User: The target is a TetR family transcriptional regulator from Actinomycetes.

Target sequence: MSSLGRIQRTAVGLFAVRGFAATGIREISRGANLNSATLYHYAGGKEELLATIMRACLTELVRAGTDAVEATGDPAVQLVRLVRAHVAVEAINPLTARVTDREVHSLTGANHVEIMRLRDQYEGLFRDVLGLGAAVGEFQLTDPRITRLALIEMCNGVANWYSPDGPLAVPDLAARFAELAGRMVGSRQVTADEYAPDIEVPRLESEPSHEEVPA

Starting nanobody, numbered sequentially: QVQLVESGGGSAQPGGSLRLSCAVSGSLSNLDSVGWFRQAPGKQRELVARISVKDGKINYADSVKGRFTISRDNGWNTVYLQSNSLKPEDSAVYYCNVRAIDGVNGLLERYWGQGTQVTVSS

Computed backbone of the complex, before any changes:
Amino acid sequence: MSSLGRIQRTAVGLFAVRGFAATGIREISRGANLNSATLYHYAGGKEELLATIMRACLTELVRAGTDAVEATGDPAVQLVRLVRAHVAVEAINPLTARVTDREVHSLTGANHVEIMRLRDQYEGLFRDVLGLGAAVGEFQLTDPRITRLALIEMCNGVANWYSPDGPLAVPDLAARFAELAGRMVGSRQVTADEYAPDIEVPRLESEPSHEEVPA
Amino acid sequence: QVQLVESGGGSAQPGGSLRLSCAVSGSLSNLDSVGWFRQAPGKQRELVARISVKDGKINYADSVKGRFTISRDNGWNTVYLQSNSLKPEDSAVYYCNVRAIDGVNGLLERYWGQGTQVTVSS
């Protein structure tokens, strides 16, 4: 575990529980067992730390999503793979995903512009799959923009309620969400042989363990 | 800034072989992966093979496993696709692809060559 990784995990735990605005830099330093000078050396300050965490998360979402859609030219399979990858990110990295989704308005200037461009790039993967599916007659979309928003929000919700201690493992959860996505767009059923293997989704260095999350 | 030039396409008989090459130029410092895609008439562009720069992992489309081999030189200046046991179904325009992740803003960029035609007689 790197010093930056320890700083990020501490920050994500505090941001997810208390919010960015309510979290002080000294709280992050104390939780990471570092002095403030060392934290500034690695992270550059509270807003820069947030931007770094969000960039890493969004870069992984874009990379996993790009791998998911590039594996095939079939939009039904692309949608299943994309939804499964997104759900897996949310389930494996719930606190980082929540912070990345909820705290965009806490960024200013160039940081905000850059993070919005990454978000747009990721959403573009859904837009392109939906567009292709509609163009080839695989999907039945009355409003592609609303459908994209609904799909993404449905999958984002996993970070808020999914528990690994519950009855569904991540692959089973992802399968249920992919089925729901397919029904939403009127797509044919996609088999496991068609979408396998799943994109490997890492636990991000920013994702805290249970013990690293404040009470 | 990244420029890709494919070569080595052409005609082959079923069971024949072709070696595709892709010359990669420009800044390579943020290179994420290199690969080959193909597009047949009336079909969507599909992945054929990809090498991840970070860990060297290679992914092949199921339709080409055991028949095609992707490789590269040590400097990532040339990417190759050795295409053996060719079938009429392999007839397509083959595109070299490079992915890069900007070191500052994290955006993923994809670069494509102009494509090279592979035709396998039926």

Reply: All structures and outcomes here are computed predictions, untested by experiment.

User: Binder S52, in CDR2, has no steady target contact. How would binding shift with S52->R?

Reply: It would probably strengthen. The arginine forms a salt bridge with the target's E200, apparently reaching a charge that serine cannot, although binder L107 loses contact with target Q121. This becomes the best design so far.

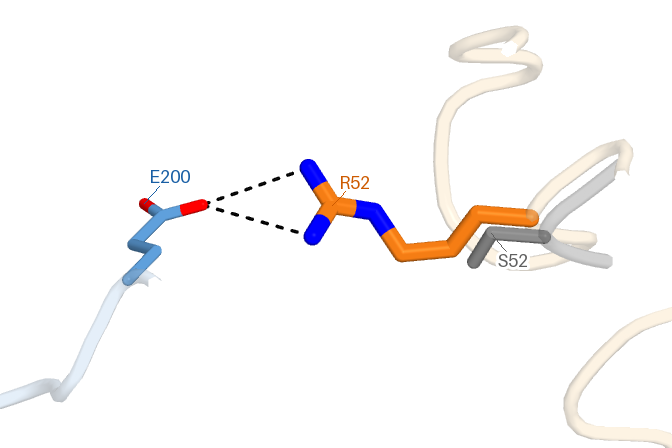
S52->R beside target E200, with the old side chain gray, the new one orange and target residues blue. The close-ups each come from a single predicted structure, whose polar contacts are dashed; the text follows the consensus of the predictions, so the two can differ.

User: Binder D32 in CDR1 grazes target R63, R50 in CDR2 forms salt bridges with target D67 and E70, and L107 in CDR3 rests on target R117 and L118. Does D32->P + R50->K + L107->I compromise recognition?

Reply: Yes, predicted recognition suffers badly, and no reliable binding arrangement emerges. Proline may constrain CDR1, lysine may bridge the acids less well, and isoleucine branches closer to the backbone. Any could be responsible.

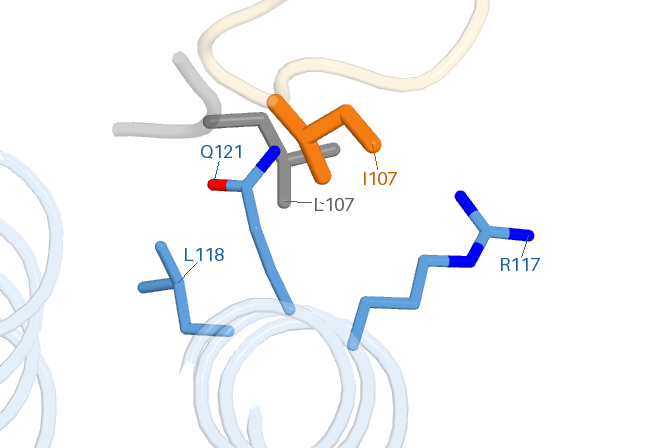
L107->I overlaid on the earlier pose, with target R117, L118 and Q121.

User: Binder V34 has no steady contact. In CDR3, N105 lies against target E114, while L108 covers target V62 and T66 and makes a backbone hydrogen bond to Q121. Will V34->A + N105->T + L108->E let the binder engage more strongly?

Reply: No, far less strongly in the prediction, with no dependable placement. Putting a charge against the target's nonpolar V62 is a plausible cause, though shrinking V34 could also loosen the nanobody's core.

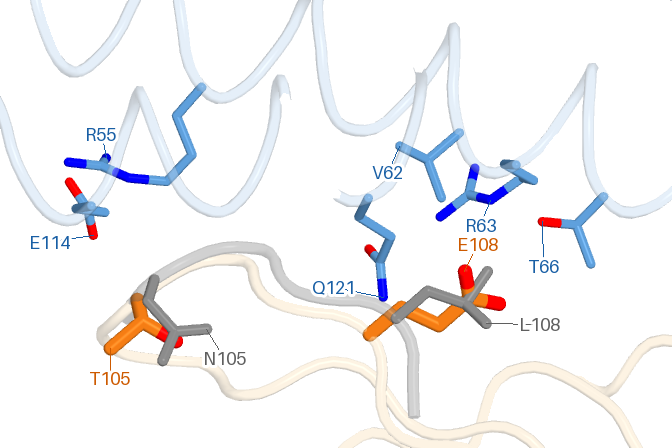
L108->E and N105->T overlaid on the earlier pose, with target R55, V62, R63, T66, E114 and Q121.

User: What does D32->E alone do to affinity, given that the aspartate only brushes target R63?

Reply: It lowers predicted affinity sharply. Glutamate still only brushes R63, and binder L107 regains target Q121, so the contacts do not explain the loss. The shorter aspartate may help shape CDR1.

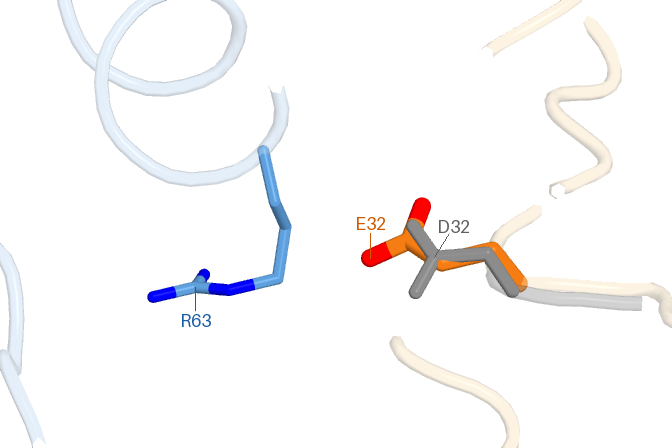
D32->E beside target R63.

User: Binder R52 pairs with target E200, V104 in CDR3 makes a backbone hydrogen bond to target R55, and N105 meets target E114. How would binding shift with R52->N + V104->N + N105->H?

Reply: It would likely weaken greatly. H105 packs against and hydrogen bonds to target E114, but N52 has no steady partner, and N104 loses the R55 bond and merely skims E114. Binder Q44, in the framework, also leaves target L132. These losses seem to outweigh the new bond.

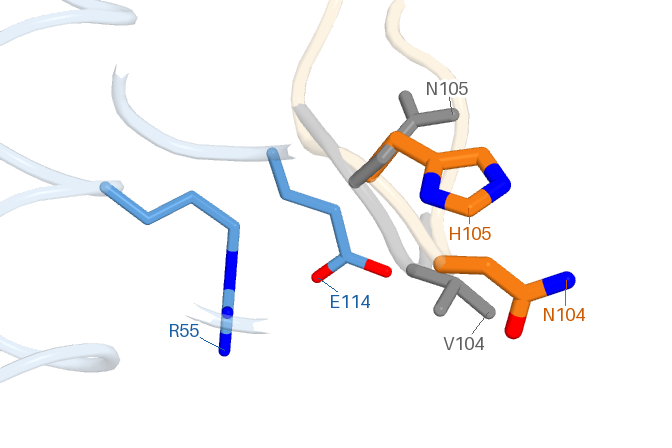
N105->H and V104->N with target R55 and E114.

User: Does V104->T compromise recognition? The valine's backbone bonds to target R55.

Reply: Yes, modelled recognition declines. Threonine loses that bond and only grazes target E114. The two side chains have similar shapes, so the added polarity may shift the loop and its backbone.

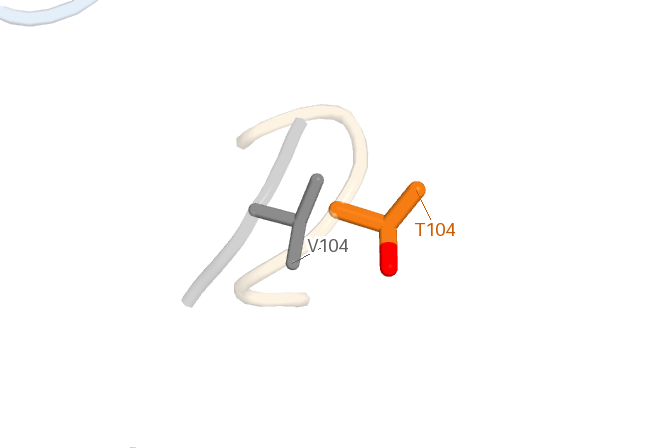
V104->T, with no target residue close enough to be drawn.

User: Binder N105 packs against target E114, and R110 in CDR3 forms a salt bridge with target E70. Will N105->T + R110->K give stronger engagement?

Reply: Yes, it is predicted to. T105 lightly touches target R55, E114 and L118, K110 keeps the E70 bridge, and binder L107 regains target Q121. CDR3 may settle more comfortably, though neither mutation can be credited alone. This is now the best design so far.

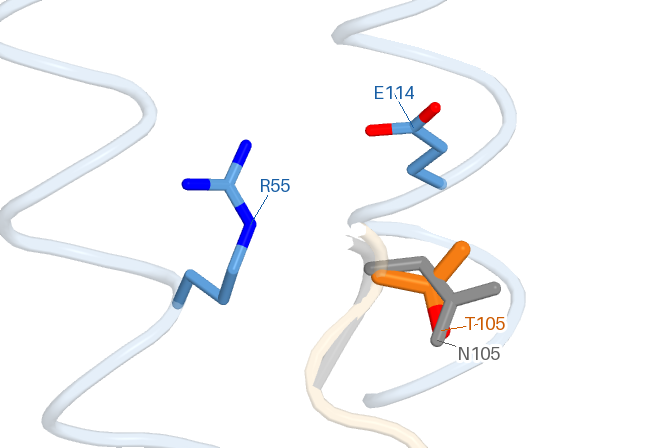
N105->T with target R55 and E114.

User: Binder D32 skims target R63, while L108 sits on target V62 and T66 with its backbone bonded to Q121. What does D32->E + L108->M do to affinity?

Reply: Computed affinity falls. Both new side chains pack against target R63, M108 keeps leucine's contacts, and binder K57 packs against target E200. However, binder V104 and G106 lose their backbone hydrogen bonds to target R55 and T59, suggesting CDR3 shifts. D32->E is the likelier culprit, having hurt on its own.

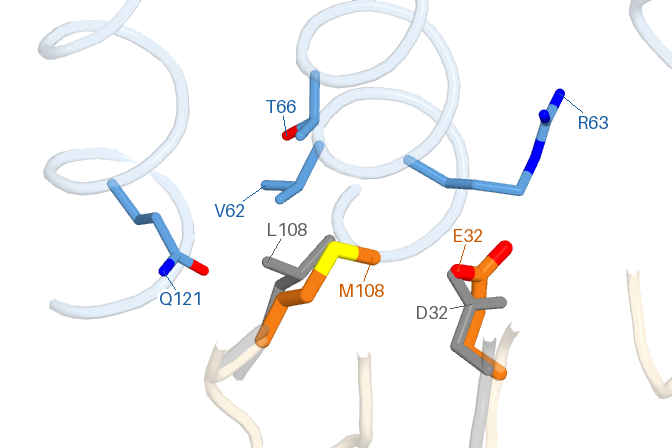
L108->M and D32->E with target V62, R63, T66 and Q121.

User: Binder R99, in CDR3, lies against target T66 and bridges D67 and E70. Binder D32 grazes target R63, and V104 bonds to target R55. How would binding shift with D32->Y + R99->K + V104->Y?

Reply: It would probably weaken drastically, as the complex can no longer be modelled with confidence. Lysine keeps the charge but lacks arginine's broad hydrogen-bonding head, and the tyrosines add bulk at positions already sensitive to subtler changes.

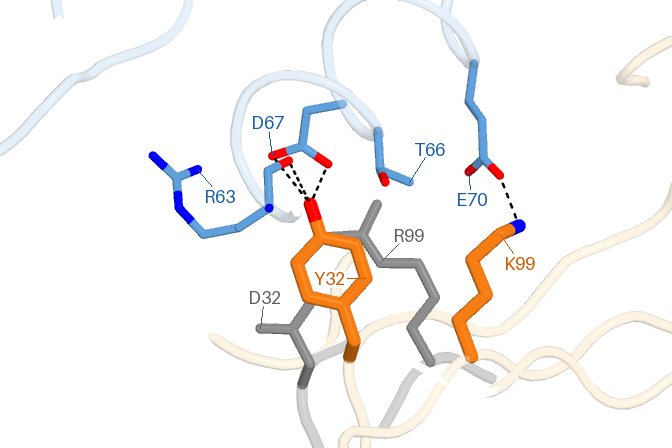
R99->K and D32->Y with target R63, T66, D67 and E70.

User: Binder S33 in CDR1 and A100 in CDR3 have no steady contacts, while L108 engages target V62, T66 and Q121. Does S33->A + A100->L + L108->M compromise recognition?

Reply: No, predicted recognition improves. M108 keeps those contacts and adds target R63, though binder L107 loses target Q121. A33 and L100 still have no steady partner. Flexible methionine may fit the helix surface better, or the other two may support the loops. All three carry forward in the best design so far.

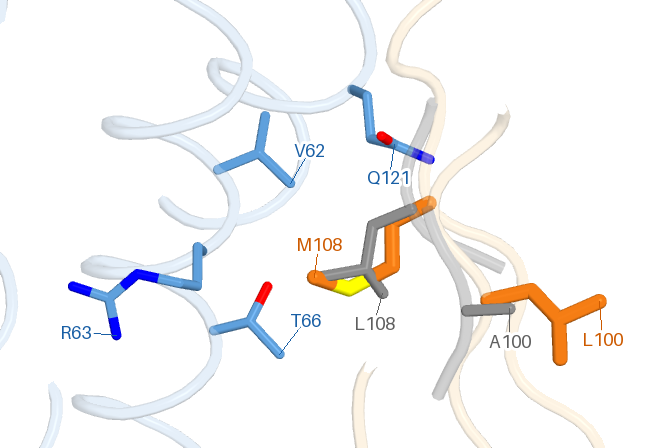
L108->M and A100->L with target V62, R63, T66 and Q121.

User: Binder R99 bridges target D67 and E70. Will R99->N let the binder engage more strongly?

Reply: No, much less strongly by prediction, and its placement becomes uncertain. Asparagine is short and neutral, so it cannot replace either salt bridge. This single mutation suggests that R99 anchors the interface.

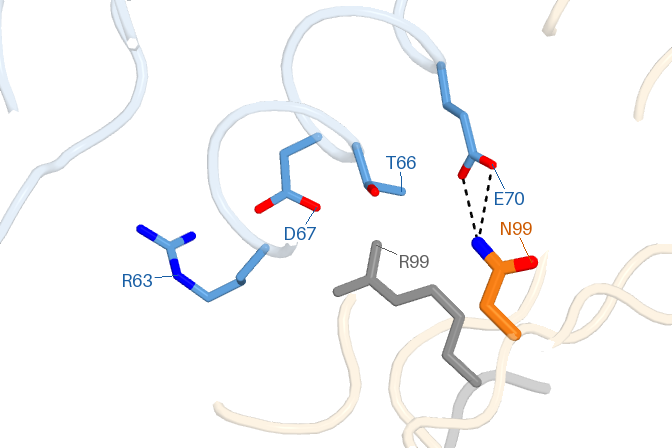
R99->N with target R63, T66, D67 and E70.

User: Binder R50 pairs with target D67 and E70, T105 now rests on target E114, and M108 contacts target V62, R63, T66 and Q121. What does R50->N + T105->K + M108->L do to affinity?

Reply: Expected affinity drops steeply, with no trustworthy complex. Leucine served at 108 earlier, so suspicion falls on removing R50's charge from the acidic pair, or on fitting a long lysine at 105.

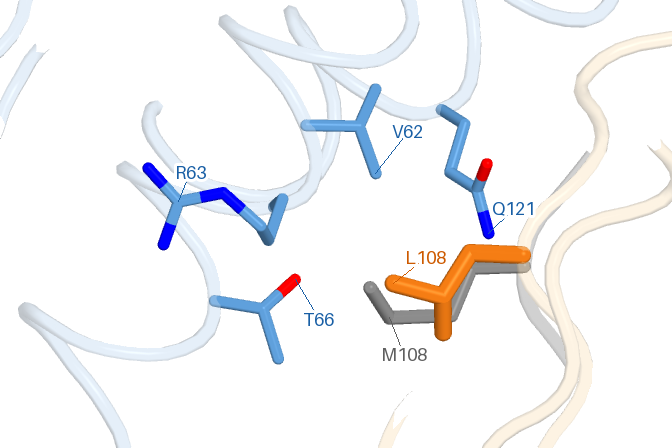
M108->L with target V62, R63, T66 and Q121.

User: Binder K57, in CDR2, forms a salt bridge with target E200, and R99 with target D67 and E70. How would binding shift with K57->H + R99->Q?

Reply: It would likely weaken severely, leaving no settled arrangement. Glutamine is neutral and histidine mostly so, which probably removes attraction at both acidic sites. The change at 99 might suffice, judging by R99->N.

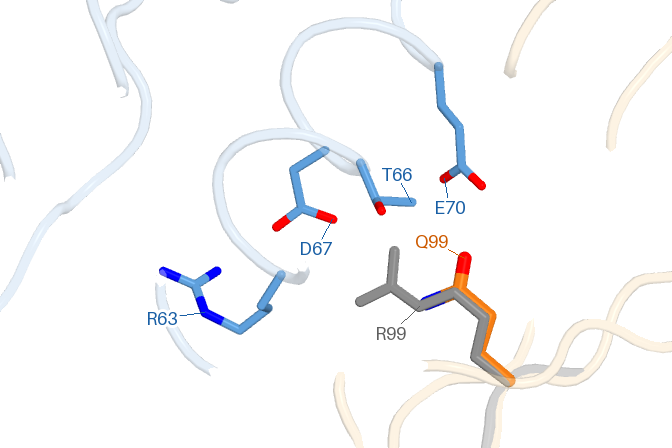
R99->Q overlaid on the earlier pose, with target R63, T66, D67 and E70.

User: Binder T105 lies against target E114. Does T105->I compromise recognition?

Reply: Yes, markedly, according to the prediction. Isoleucine still packs against E114, so the contacts offer little explanation. A larger, wholly nonpolar side chain may suit this charged neighborhood less well than threonine or the original asparagine.

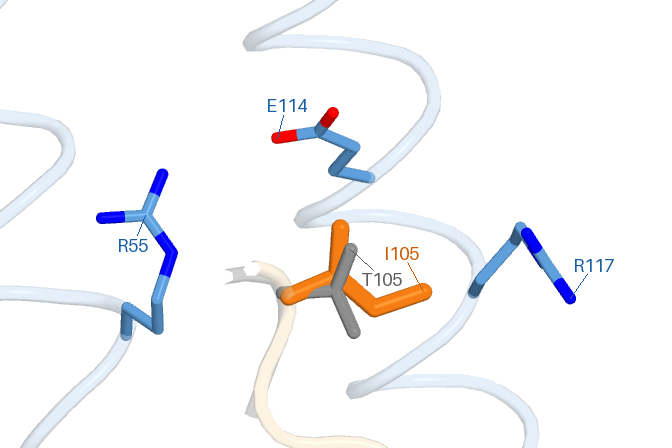
T105->I with target R55, E114 and R117.

User: Binder R99 bridges target D67 and E70, I101 in CDR3 packs against target T59, and M108 contacts target V62, R63, T66 and Q121. Will R99->E + I101->Y + M108->Q give stronger engagement?

Reply: No, modelled engagement is far weaker, with no convincing fit. Glutamate would face two like charges, probably the main problem. Tyrosine's bulk and glutamine's polarity may also disturb packing.

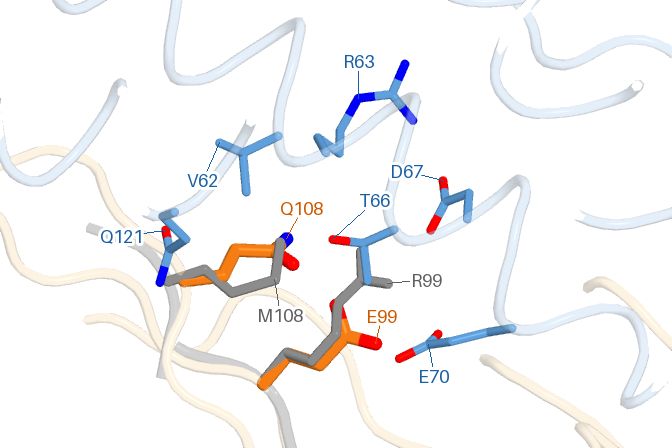
M108->Q and R99->E overlaid on the earlier pose, with target V62, R63, T66, D67, E70 and Q121.

User: Binder K57 pairs with target E200, L107 rests on target R117 and L118, and M108 spans target V62, R63, T66 and Q121. What does K57->R + L107->I + M108->R do to affinity?

Reply: Predicted affinity falls heavily, and the binder cannot be placed reliably. Arginine at 108 would bring positive charge beside the target's R63 and nonpolar V62. That seems more disruptive than the two conservative mutations, though neither is cleared.

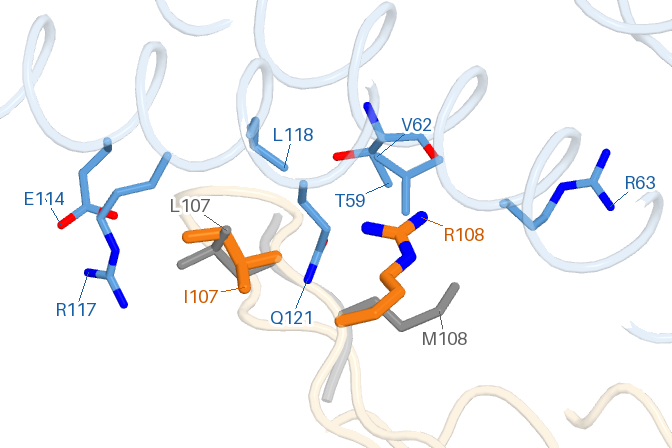
M108->R and L107->I overlaid on the earlier pose, with target T59, V62, R63, E114, R117, L118 and Q121.

User: Binder R50 bridges target D67 and E70, K110 bridges E70, and R52 now sits near the like-charged target R63. How would binding shift with R50->Y + R52->D + K110->Y?

Reply: It would probably weaken greatly, with no credible complex predicted. Aspartate might relieve repulsion from the target's R63, but the tyrosines remove two positive partners of the acidic patch, likely a much greater cost.

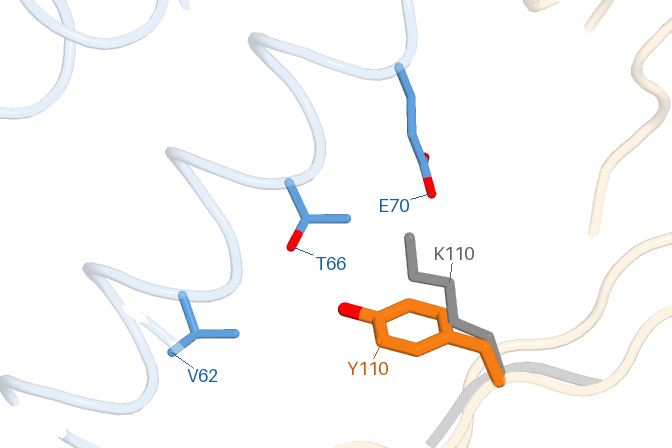
K110->Y overlaid on the earlier pose, with target V62, T66 and E70.

User: Which design is best overall?

Reply: The one carrying S33->A + S52->R + A100->L + N105->T + L108->M + R110->K. It has a confidently modelled interface and is predicted to bind far better than the start.

Final sequence: QVQLVESGGGSAQPGGSLRLSCAVSGSLSNLDAVGWFRQAPGKQRELVARIRVKDGKINYADSVKGRFTISRDNGWNTVYLQSNSLKPEDSAVYYCNVRLIDGVTGLMEKYWGQGTQVTVSS

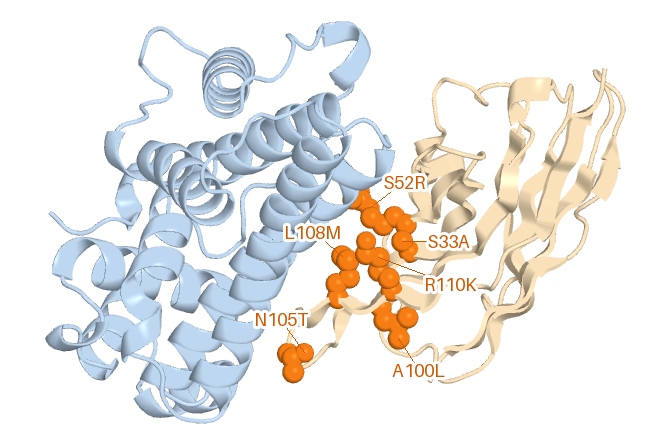
The whole final complex, with the target pale blue, the binder pale orange and side chains that differ from the start as orange spheres.

User: What does this target want from a binder?

Reply: The predictions favor positive charges around the target's D67 and E70, supplied by binder R99, R50 and K110. The evidence is clearest for R99, since R50 only changes alongside other residues. Binder K57 pairs with target E200. Arginine also helps at binder position 52, although its own E200 bridge is absent from the final model.

Along the target's helices, they favor nonpolar CDR3 side chains: I101 on target T59, L107 on R117 and L118, and methionine or leucine at 108 over V62 and T66. Binder V104 and G106 contribute backbone hydrogen bonds to target R55 and T59, and a small polar residue suits 105, beside target E114. In the framework, binder F37 and L47 meet target E70, while Q44 and E46 rest against the neighboring surface.

They disfavor neutralizing or reversing the charges facing the acidic patch and, less certainly, putting a charge at binder position 108. Even the modest binder mutations D32->E, V104->T and T105->I are predicted to weaken binding, so similar chemistry or shape does not make a substitution safe here.